# Changing a nanobody against a MazF-family toxin

The surface this nanobody covers is a mixed one: a greasy patch of aromatic and aliphatic side chains, a loop with an exposed arginine and a serine, and a more polar edge carrying a lysine and a histidine. It belongs to a toxin of the MazF family from Limosilactobacillus, the toxin half of a toxin-antitoxin system. Toxins of this family typically cut RNA.

Structures and outcomes alike were computed; neither the poses nor the direction of any binding change was checked by measurement.

Target sequence: MSKEYYCQGDVLYFDFGALEGNEIGGIRPAVVLSTNAYNKHTQSLIVLPVTTRGTNFNCYVPLYGYKNVHGRVNTAQIYSFSTDRARSLPIDHLTFEDFRRIRLKTMENIL

Starting nanobody sequence: QVQLQESGGGLVQPGGSLRLSCAASGRTFNIDFMSWFRQAPGKEREFVATALWDSDSAFYADSVQGRFTVSRDNAKNTVYLQMNSLKPEDTAVYYCAIRILLGGRRSPVYWGQGTQVTVSS

Backbone model:
């Protein structure tokens, strides 16, 4: 009886469902963008999916040096979903530097 | 309200195998996922594997991929961790954790007490 919510910067397996272009598998790593307060009070997460595709899109931010997560964060696919879609506890947590880069890139897509 | 009991730990030589079990009792009809974590002395608890209850999908930490396998017995509400090709780095207390659905809503995560695995020559 320890954790009640996911934290900003956590990486976990998350069920994105049947999405166009990403439908195969449906379950992939996700980065939690939303704040701890949001996550705790809403029982929802704002997340970005991680993909292993080799395409070098400007909106993708690569992740290096983590124990488990590999690939690129797709900062153009912002989803607000229930935490019920989580399929694991956190498997990694982003460094401050990587999270800041990802947040900036995400904001650039909507400013 | 849900209780977890890990078993199967012990002392084993490098290259050996162990099979851990995690049995859930209480109100466990709608298990969402069941995960294994481990914690070595002086280190943070780290992810090992997760098994989805309603599919064949399982996910593994890089450090155990290809050596560990998760399986489940739905009739017994039990998940297993088969650990092969064990290394000294696998020495840790292994914890089982579950999340259940209660009336379609996510429960808190429940943790077991842990079982010690020691890999030493």
């Amino acid at each position: 009886m320890s954790k009640e919510y996911y934290c900003q910067g956590d990486v976990l397996y998350f069920d994105f469902g049947a999405l166009e272009g990403n439908e195969i598998g449906g379950i992939r790593p996700a980065v939690v963008l939303s704040t701890n307060a949001y996550n705790k009070h809403t029982q929802s997460l704002i997340v970005l999916p991680v993909t292993t595709r080799g395409t070098n899109f400007n909106c993708y931010v690569p992740l290096y040096g983590y124990k488990n997560v590999h690939g690129r964060v797709n900062t153009a696919q912002i989803y607000s979903f229930s935490t019920d879609r989580a399929r694991s506890l956190p498997i990694d947590h982003l460094t401050f530097e990587d999270f800041r880069r990802i947040r900036l890139k995400t904001m650039e897509n909507i400013l | 309200q849900v209780q977890l009991q890990e078993s199967g730990g012990g002392l084993v030589q490098p290259g050996g195998s162990l099979r851990l079990s995690c049995a859930a009792s209480g109100r466990t009809f709608n298990i969402d996922f069941m995960s294994w974590f481990r914690q070595a002395p002086g280190k943070e608890r780290e992810f090992v594997a997760t098994a989805l209850w309603d599919s064949d999908s399982a996910f593994y930490a890089d450090s155990v991929q290809g050596r560990f396998t998760v399986s489940r017995d739905n009739a017994k509400n039990t998940v297993y961790l088969q650990m092969n090709s064990l290394k000294p780095e696998d020495t840790a207390v292994y914890y089982c954790a579950i999340r259940i659905l209660l009336g379609g809503r996510r429960s808190p995560v429940y943790w077991g007490q842990g079982t010690q695995v020691t890999v030493s020559s």

Residues are numbered sequentially along each chain, not by an antibody scheme.

In the starting model, the binder's Phe59 (CDR2) and Phe47 (framework) sat against the target's Tyr13, with Phe59 also reaching Ile27 and Phe47 reaching Ile91. Phe33 (CDR1) lay on the target loop at Arg87 and Ser88, and Leu52 (CDR2) also touched Arg87. Val109 (CDR3), Phe37 and Trp111 gathered around Leu89. At the polar edge, Glu46 made a salt bridge with Lys67, while Asp62 hydrogen-bonded to Asn68 through its own backbone and also to His70. The side chain of Arg99 (CDR3) hydrogen-bonded to the target backbone at Thr83, Asp84 and Ala86.

Each step below started from the working design, the best found so far.

## Glutamine in place of Phe33

The first step put glutamine in place of Phe33, the CDR1 residue resting on the target's Arg87 and Ser88. The variant was far less likely to bind, by the model, so the working design stayed as it was. No reliable placement emerged for Gln33. A likely reason is the loss of the aromatic ring, which glutamine's polar chain does not replace.

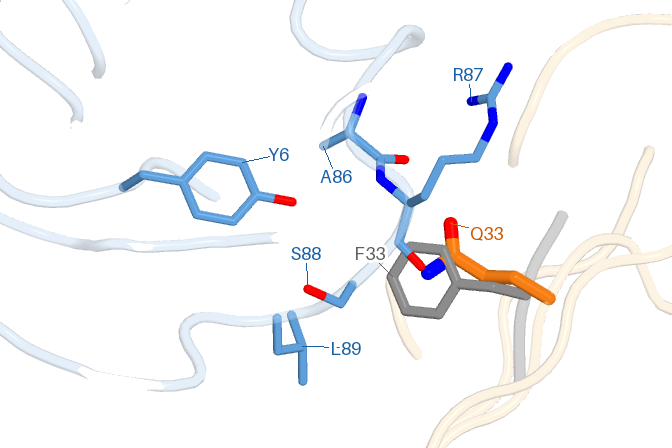
Glutamine in place of Phe33, with the old side chain in gray, the new one in orange and the target's Arg87, Ser88 and Leu89 among the residues in blue. Here and below, any dashes link polar atoms that lie close in one sampled model; the text goes by what most predictions agree on, which may be fewer bonds.

## Serine in place of Phe59, glutamine in place of Tyr110

Two changes came together here: serine for Phe59, which touched the target's Tyr13 and Ile27, and glutamine for Tyr110, a CDR3 residue with no steady target contact. The pair scored far below the working design, which was kept. Neither new residue could be placed with confidence. Serine is much smaller than phenylalanine and may have left the greasy patch uncovered, but this step could not separate the two changes.

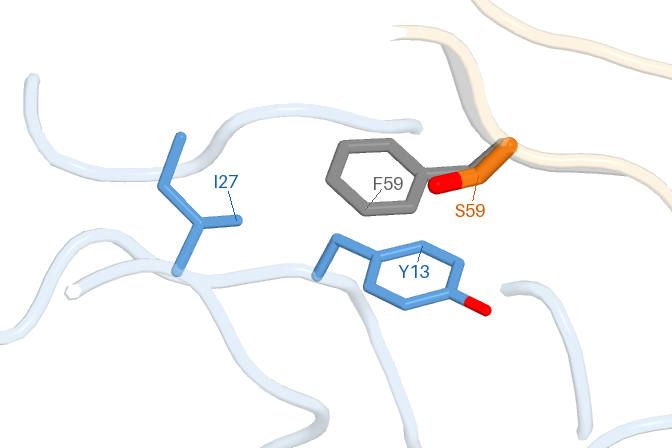
Serine in place of Phe59, laid onto the earlier design's pose, beside the target's Tyr13 and Ile27.

## Glutamine in place of Arg105, leucine in place of Val109

Both changes fell in CDR3. Arg105 had no steady partner on the target, whereas Val109 sat against Leu89. With glutamine and leucine in their places, the design was far less likely to bind, by the model, and was not carried forward. The contacts of both new residues were left unresolved. Leucine is as greasy as valine but larger, so crowding is possible; the contacts themselves do not explain the result.

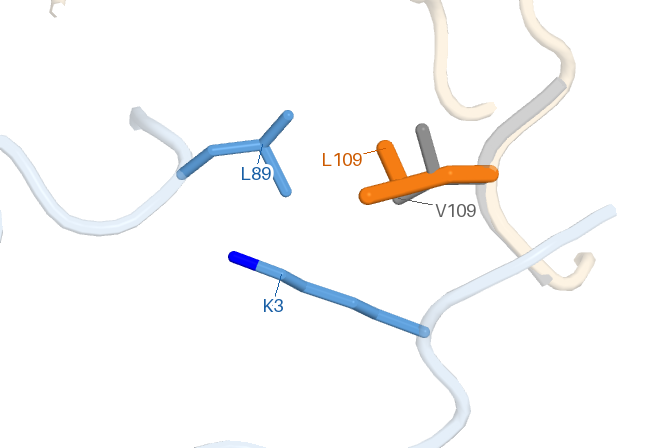
Leucine in place of Val109, laid onto the earlier design's pose, near the target's Lys3 and Leu89.

## Valine in place of Phe59

This step changed Phe59 alone, swapping its ring against Tyr13 and Ile27 for valine. The variant scored far below the working design, and Phe59 was retained. The model gave no dependable position for Val59. Since valine is itself hydrophobic, the likelier fault is its size: it is probably too small to cover what phenylalanine covered.

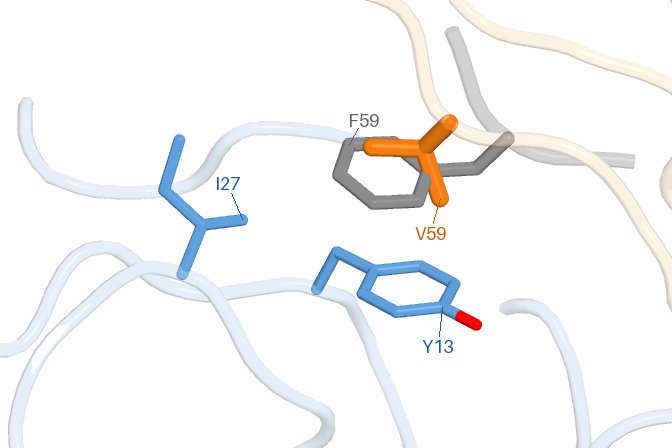
Valine in place of Phe59, with the target's Tyr13 and Ile27.

## Phenylalanine in place of Leu52, threonine in place of Phe59

Here two CDR2 residues changed at once. Leu52, which touched the target's Arg87, became phenylalanine, and Phe59, on Tyr13 and Ile27, became threonine. By the model, the double variant was far less likely to bind, and the working design stood. Neither contact could be read afterward. Threonine's small side chain may again have covered too little, though what Phe52 contributed remains unknown.

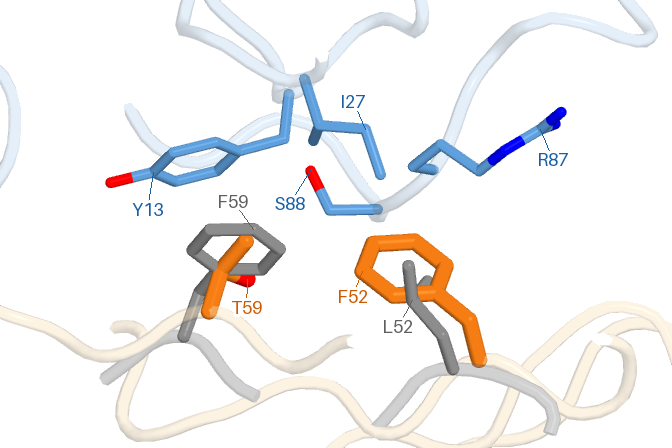
Phenylalanine in place of Leu52 and threonine in place of Phe59, with the target's Tyr13, Ile27, Arg87 and Ser88.

## Valine in place of Phe59, isoleucine in place of Val109

Valine returned at position 59, this time with isoleucine in place of Val109, the CDR3 residue on Leu89. The combination scored far below the working design and was dropped. Now the contacts could be read: Val59 still met Tyr13 but no longer reached Ile27, while Ile109 kept its hold on Leu89. The lost reach fits valine's smaller size, but the effect of isoleucine was not isolated.

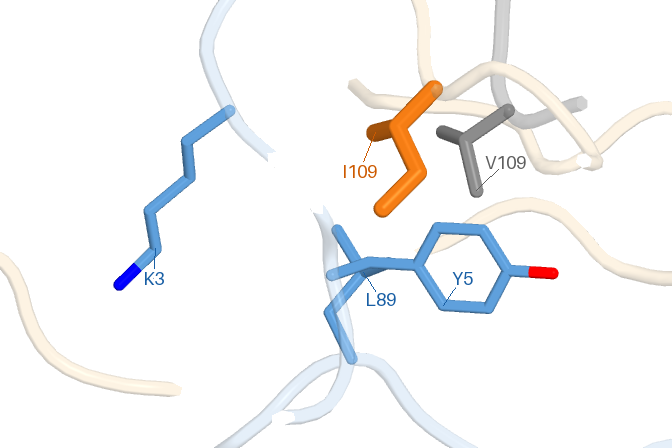
Isoleucine in place of Val109, with the target's Lys3, Tyr5 and Leu89.

## Glutamate in place of Thr50

Thr50, in CDR2, rested against the target's Ser88. Glutamate took its place in this single change. The result was far less likely to bind, by the model, and threonine was kept. Glu50 had no trustworthy placement. One plausible reason is that a longer, charged side chain was hard to fit where a small one had been.

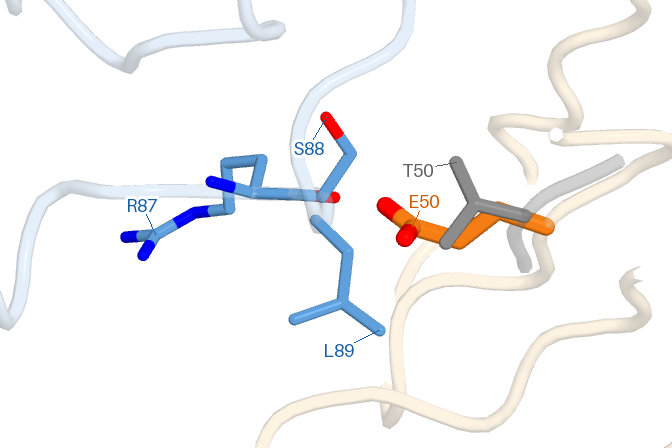
Glutamate in place of Thr50, laid onto the earlier design's pose, near the target's Arg87, Ser88 and Leu89.

## Arginine in place of Phe33, leucine in place of Arg106

This step put arginine in place of Phe33, on the target's Arg87 and Ser88, and leucine in place of Arg106, a CDR3 residue lying against Asp84. The pair scored far below the working design, which went forward unchanged. Neither replacement settled into a clear position. Arginine at 33 would bring positive charge toward the target's Arg87 and remove the ring, a likely handicap, but the loss of Arg106 could also have mattered.

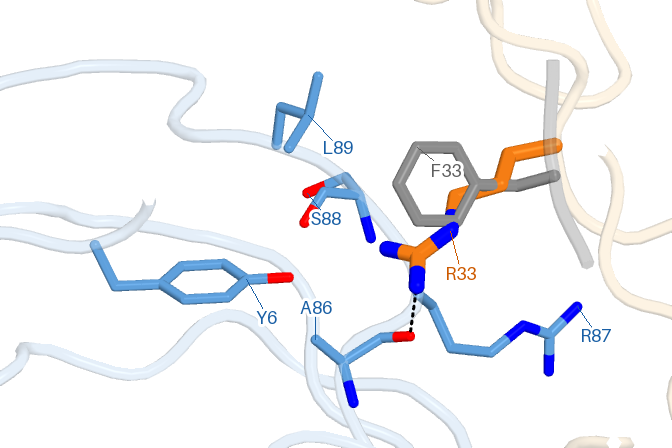
Arginine in place of Phe33, with the target's Tyr6, Ala86, Arg87, Ser88 and Leu89.

## Glutamate in place of Phe33, methionine in place of Phe59

Both phenylalanines changed together: Phe33, over Arg87 and Ser88, to glutamate, and Phe59, over Tyr13 and Ile27, to methionine. By the model this variant was far less likely to bind, and neither change was kept. Both new contacts were unresolved. Glutamate's charge is opposite to that of Arg87, yet this evidently did not rescue the pair; the missing ring at 33 is a possible reason.

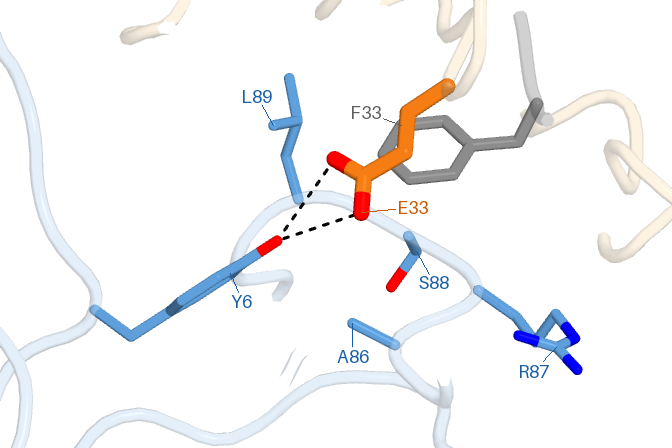
Glutamate in place of Phe33, with the target's Tyr6, Ala86, Arg87, Ser88 and Leu89.

## Isoleucine in place of Thr50, serine in place of Arg99

Isoleucine replaced Thr50, which touched Ser88, and serine replaced Arg99. The arginine's side chain had hydrogen-bonded to the target backbone at Thr83, Asp84 and Ala86, although its positive charge also lay close to that of Arg87. The double variant scored far below the working design, so both original residues stayed. No firm position was found for either new one. Serine is probably too short to replace arginine's reach, but the step does not assign blame.

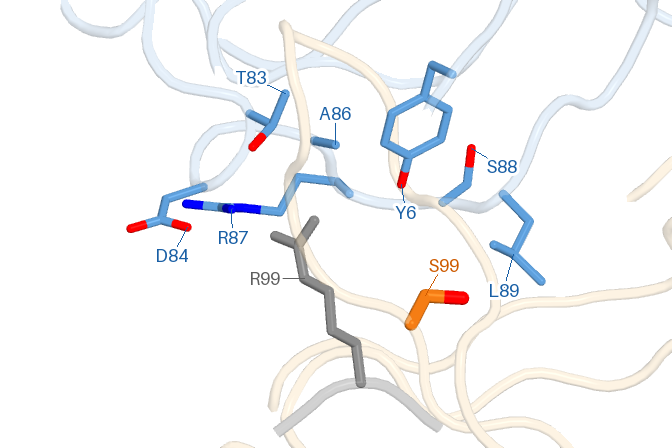
Serine in place of Arg99, laid onto the earlier design's pose, around the target's Thr83, Asp84, Ala86 and Arg87.

## Aspartate in place of Leu52, threonine in place of Ser107

Leu52, still against the target's Arg87, became aspartate, and Ser107, a CDR3 residue without a steady contact, became threonine. This pair was more likely to bind, by the model, and became the working design. Asp52 formed a salt bridge with Arg87, and Thr107 came into slight contact with Glu4, Gln43 and Asp84. Opposite charges at 52 may have helped, but the gain belonged to the pair.

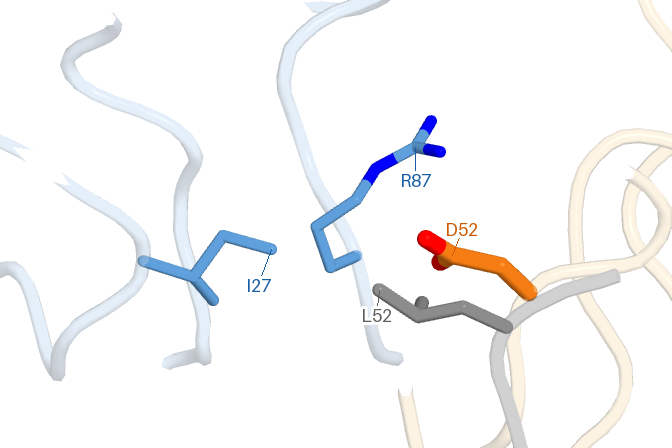
Aspartate in place of Leu52, with the target's Ile27 and Arg87.

## Isoleucine in place of Phe33, serine in place of Arg105

In the new working design Phe33 touched Ala86, Arg87, Ser88 and Leu89, and Arg105 lay against Gln43. Isoleucine and serine replaced them. The variant scored far below the working design and was set aside. Its new contacts could not be established. Isoleucine is hydrophobic but has no ring, so greasiness alone may not suffice at 33; the loss of Arg105 is a second candidate.

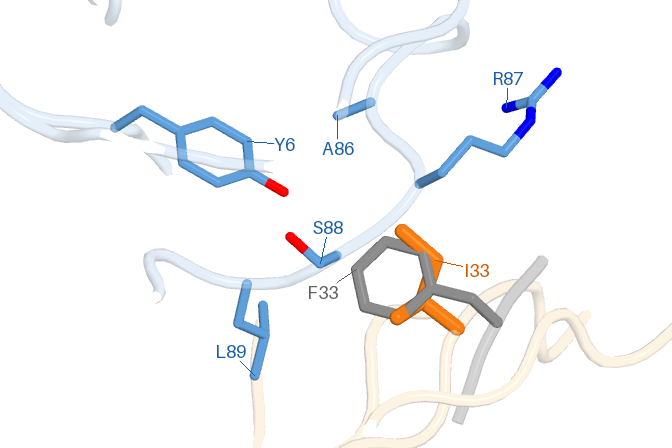
Isoleucine in place of Phe33, with the target's Tyr6, Ala86, Arg87, Ser88 and Leu89.

## Serine in place of Phe59, isoleucine in place of Val109

Serine was tried again for Phe59, on Tyr13 and Ile27, now alongside isoleucine for Val109, on Leu89. By the model the pair was far less likely to bind, and the working design held. Neither side chain had a dependable placement. The small, polar serine is the more obvious suspect, given the greasy surface beneath it, but isoleucine was again not tested alone.

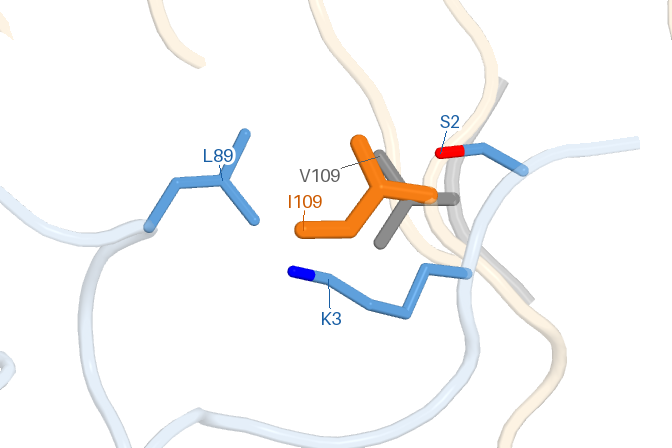
Isoleucine in place of Val109, laid onto the earlier design's pose, near the target's Ser2, Lys3 and Leu89.

## Threonine in place of Ala58, glutamine in place of Pro108

Ala58, in CDR2, had no steady target contact; Pro108, in CDR3, lay against Glu4. They became threonine and glutamine. The new pair scored above the working design and replaced it. Thr58 still had no steady contact, and Gln108 touched Glu4 only lightly. Arg105 gained a contact with Ser82, but Phe33 lost Ala86, Phe47 lost Tyr13, and Thr50 lost a hydrogen bond to the backbone of Arg87. These contacts do not explain the gain.

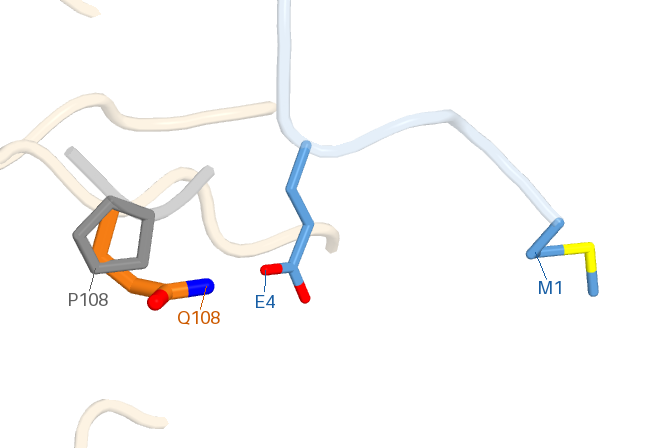
Glutamine in place of Pro108, with the target's Met1 and Glu4.

## Glutamate in place of Ser57

Ser57, in CDR2, made only a slight contact with the target's Ile27. Glutamate replaced it. The variant was less likely to bind, by the model, a plain loss though not a drastic one, and serine was kept. Glu57 actually lay more fully against Ile27. More contact was not better here, perhaps because a charged group gains little beside a greasy side chain.

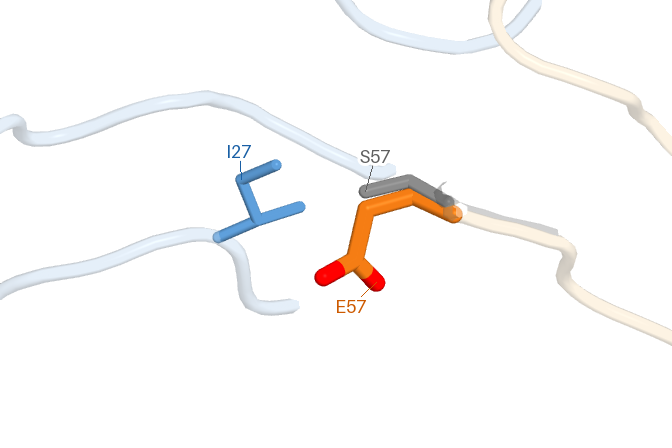
Glutamate in place of Ser57, with the target's Ile27.

## Methionine in place of Phe59, lysine in place of Gln108

Methionine replaced Phe59, which touched Tyr13 and Ile27, and lysine replaced Gln108, which had its light contact with Glu4. The variant scored about level with the working design and was not carried forward. Met59 kept Tyr13 but lost Ile27, Lys108 had no steady contact, and Thr50 lost its touch on Ser88. Methionine's long, greasy side chain may partly stand in for phenylalanine, though lysine could have masked a cost.

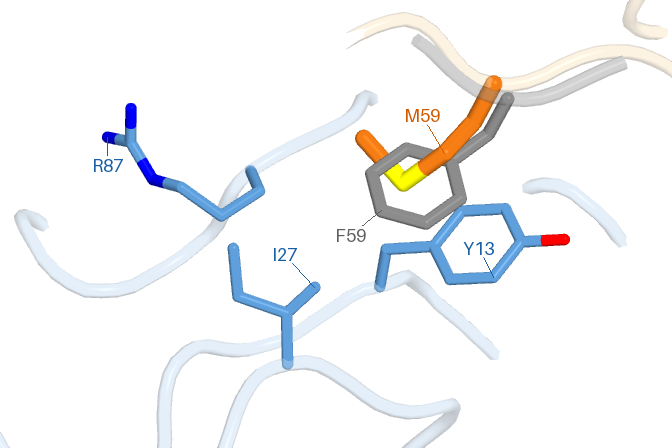
Methionine in place of Phe59, with the target's Tyr13, Ile27 and Arg87.

## Leucine in place of Asp52

This single change put leucine back at position 52, giving up the salt bridge between Asp52 and the target's Arg87. The variant was more likely to bind, by the model, and became the working design. Leu52 rested on Arg87 again, and Arg99 gained a hydrogen bond to Tyr6 while its charge no longer sat close to that of Arg87. Thr50 lost Ser88 and Arg105 lost Ser82. Easing that repulsion may have outweighed the lost salt bridge.

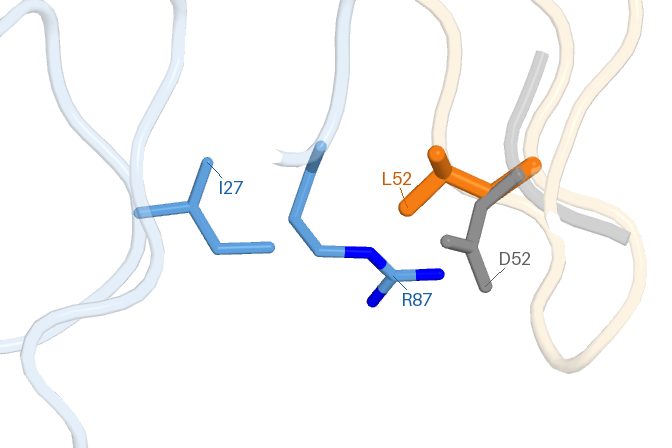
Leucine in place of Asp52, with the target's Ile27 and Arg87.

## Asparagine in place of Thr50, glutamate in place of Arg106

Thr50 now only brushed Arg87 and Ser88, and Arg106 only brushed Gln43. Asparagine and glutamate replaced them. The outcome was no real change, by the model, and the working design remained. Asn50 hydrogen-bonded through its side chain to the backbone of Arg87 and touched Ser88, while Glu106 sat more firmly against Gln43. Arg99 also touched Ala86, but its charge again came close to that of Arg87, which may have offset the new contacts.

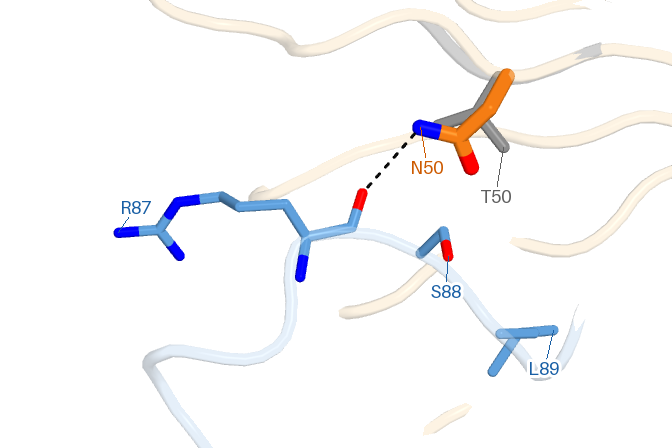
Asparagine in place of Thr50, with the target's Arg87, Ser88 and Leu89.

## Isoleucine in place of Phe33, valine in place of Asp54

Phe33 touched Arg87, Ser88 and Leu89, and Asp54, in CDR2, made a salt bridge with Arg87. Isoleucine and valine replaced them. The pair scored far below the working design, which was retained. Ile33 kept Arg87 and Ser88 but lost Leu89; Val54 had no steady contact. The salt bridge from Asp32 to Arg87 also disappeared, and Arg99 again sat close to that arginine. Losing two acidic partners for Arg87 is a likely part of the cost, alongside the lost ring.

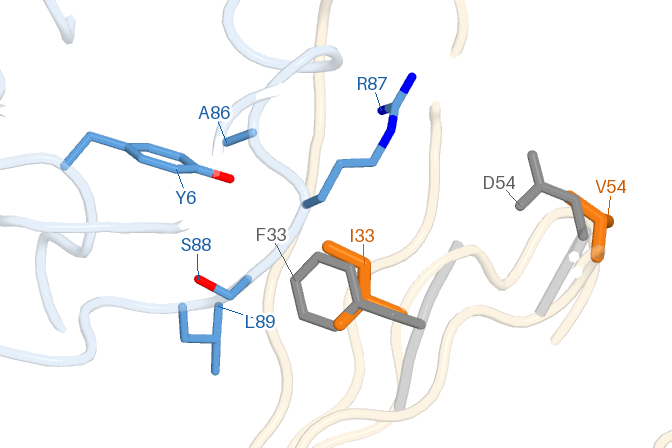
Isoleucine in place of Phe33 and valine in place of Asp54, with the target's Tyr6, Ala86, Arg87, Ser88 and Leu89.

## The final design

The best design was the one reached when leucine returned at position 52. It differed from the start by threonine at 58, threonine at 107 and glutamine at 108, and was far more likely to bind than the start, by the model. Its predicted interface was confident.

Final nanobody sequence: QVQLQESGGGLVQPGGSLRLSCAASGRTFNIDFMSWFRQAPGKEREFVATALWDSDSTFYADSVQGRFTVSRDNAKNTVYLQMNSLKPEDTAVYYCAIRILLGGRRTQVYWGQGTQVTVSS

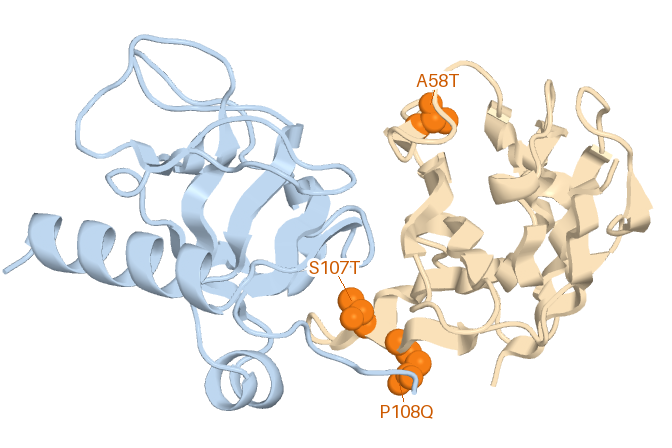
The whole final complex, with the target in pale blue, the binder in pale orange and the side chains that differ from the start as orange spheres.

## What this target wants from a binder

The predictions favored an aromatic side chain at binder position 33, over the target's Arg87, Ser88 and Leu89. Glutamine failed there alone; arginine, glutamate and isoleucine failed only in company, so their individual costs are less certain. At 59, facing Tyr13 and Ile27, they favored a large hydrophobic residue. Valine alone was a large setback, and serine and threonine did no better in pairs. Methionine is an open question: it held level beside lysine at 108 but fell far short beside glutamate at 33.

Around the target's Arg87, they favored leucine at 52 once the other accepted changes were present, with Asp32 and Asp54 supplying negative charge. Aspartate at 52 had entered with an improved pair, yet leucine later did better, so a salt bridge is not automatically the best use of a position. At 50, a small residue looked safest: glutamate was strongly disfavored, while asparagine was tolerated alongside a change at 106.

Arg99, with its hydrogen bonds to Tyr6 and the target backbone, and Val109, on Leu89, look worth keeping, though neither was tested alone. The same caution applies to threonine at 58 and 107 and glutamine at 108, which arrived in pairs and made little or no direct contact. Glu46 with Lys67, and Asp62 with Asn68 and His70, were never varied; they are part of the predicted interface, not tested lessons. What to avoid is clearer: small or polar replacements for the key phenylalanines, and glutamate at 50 or 57.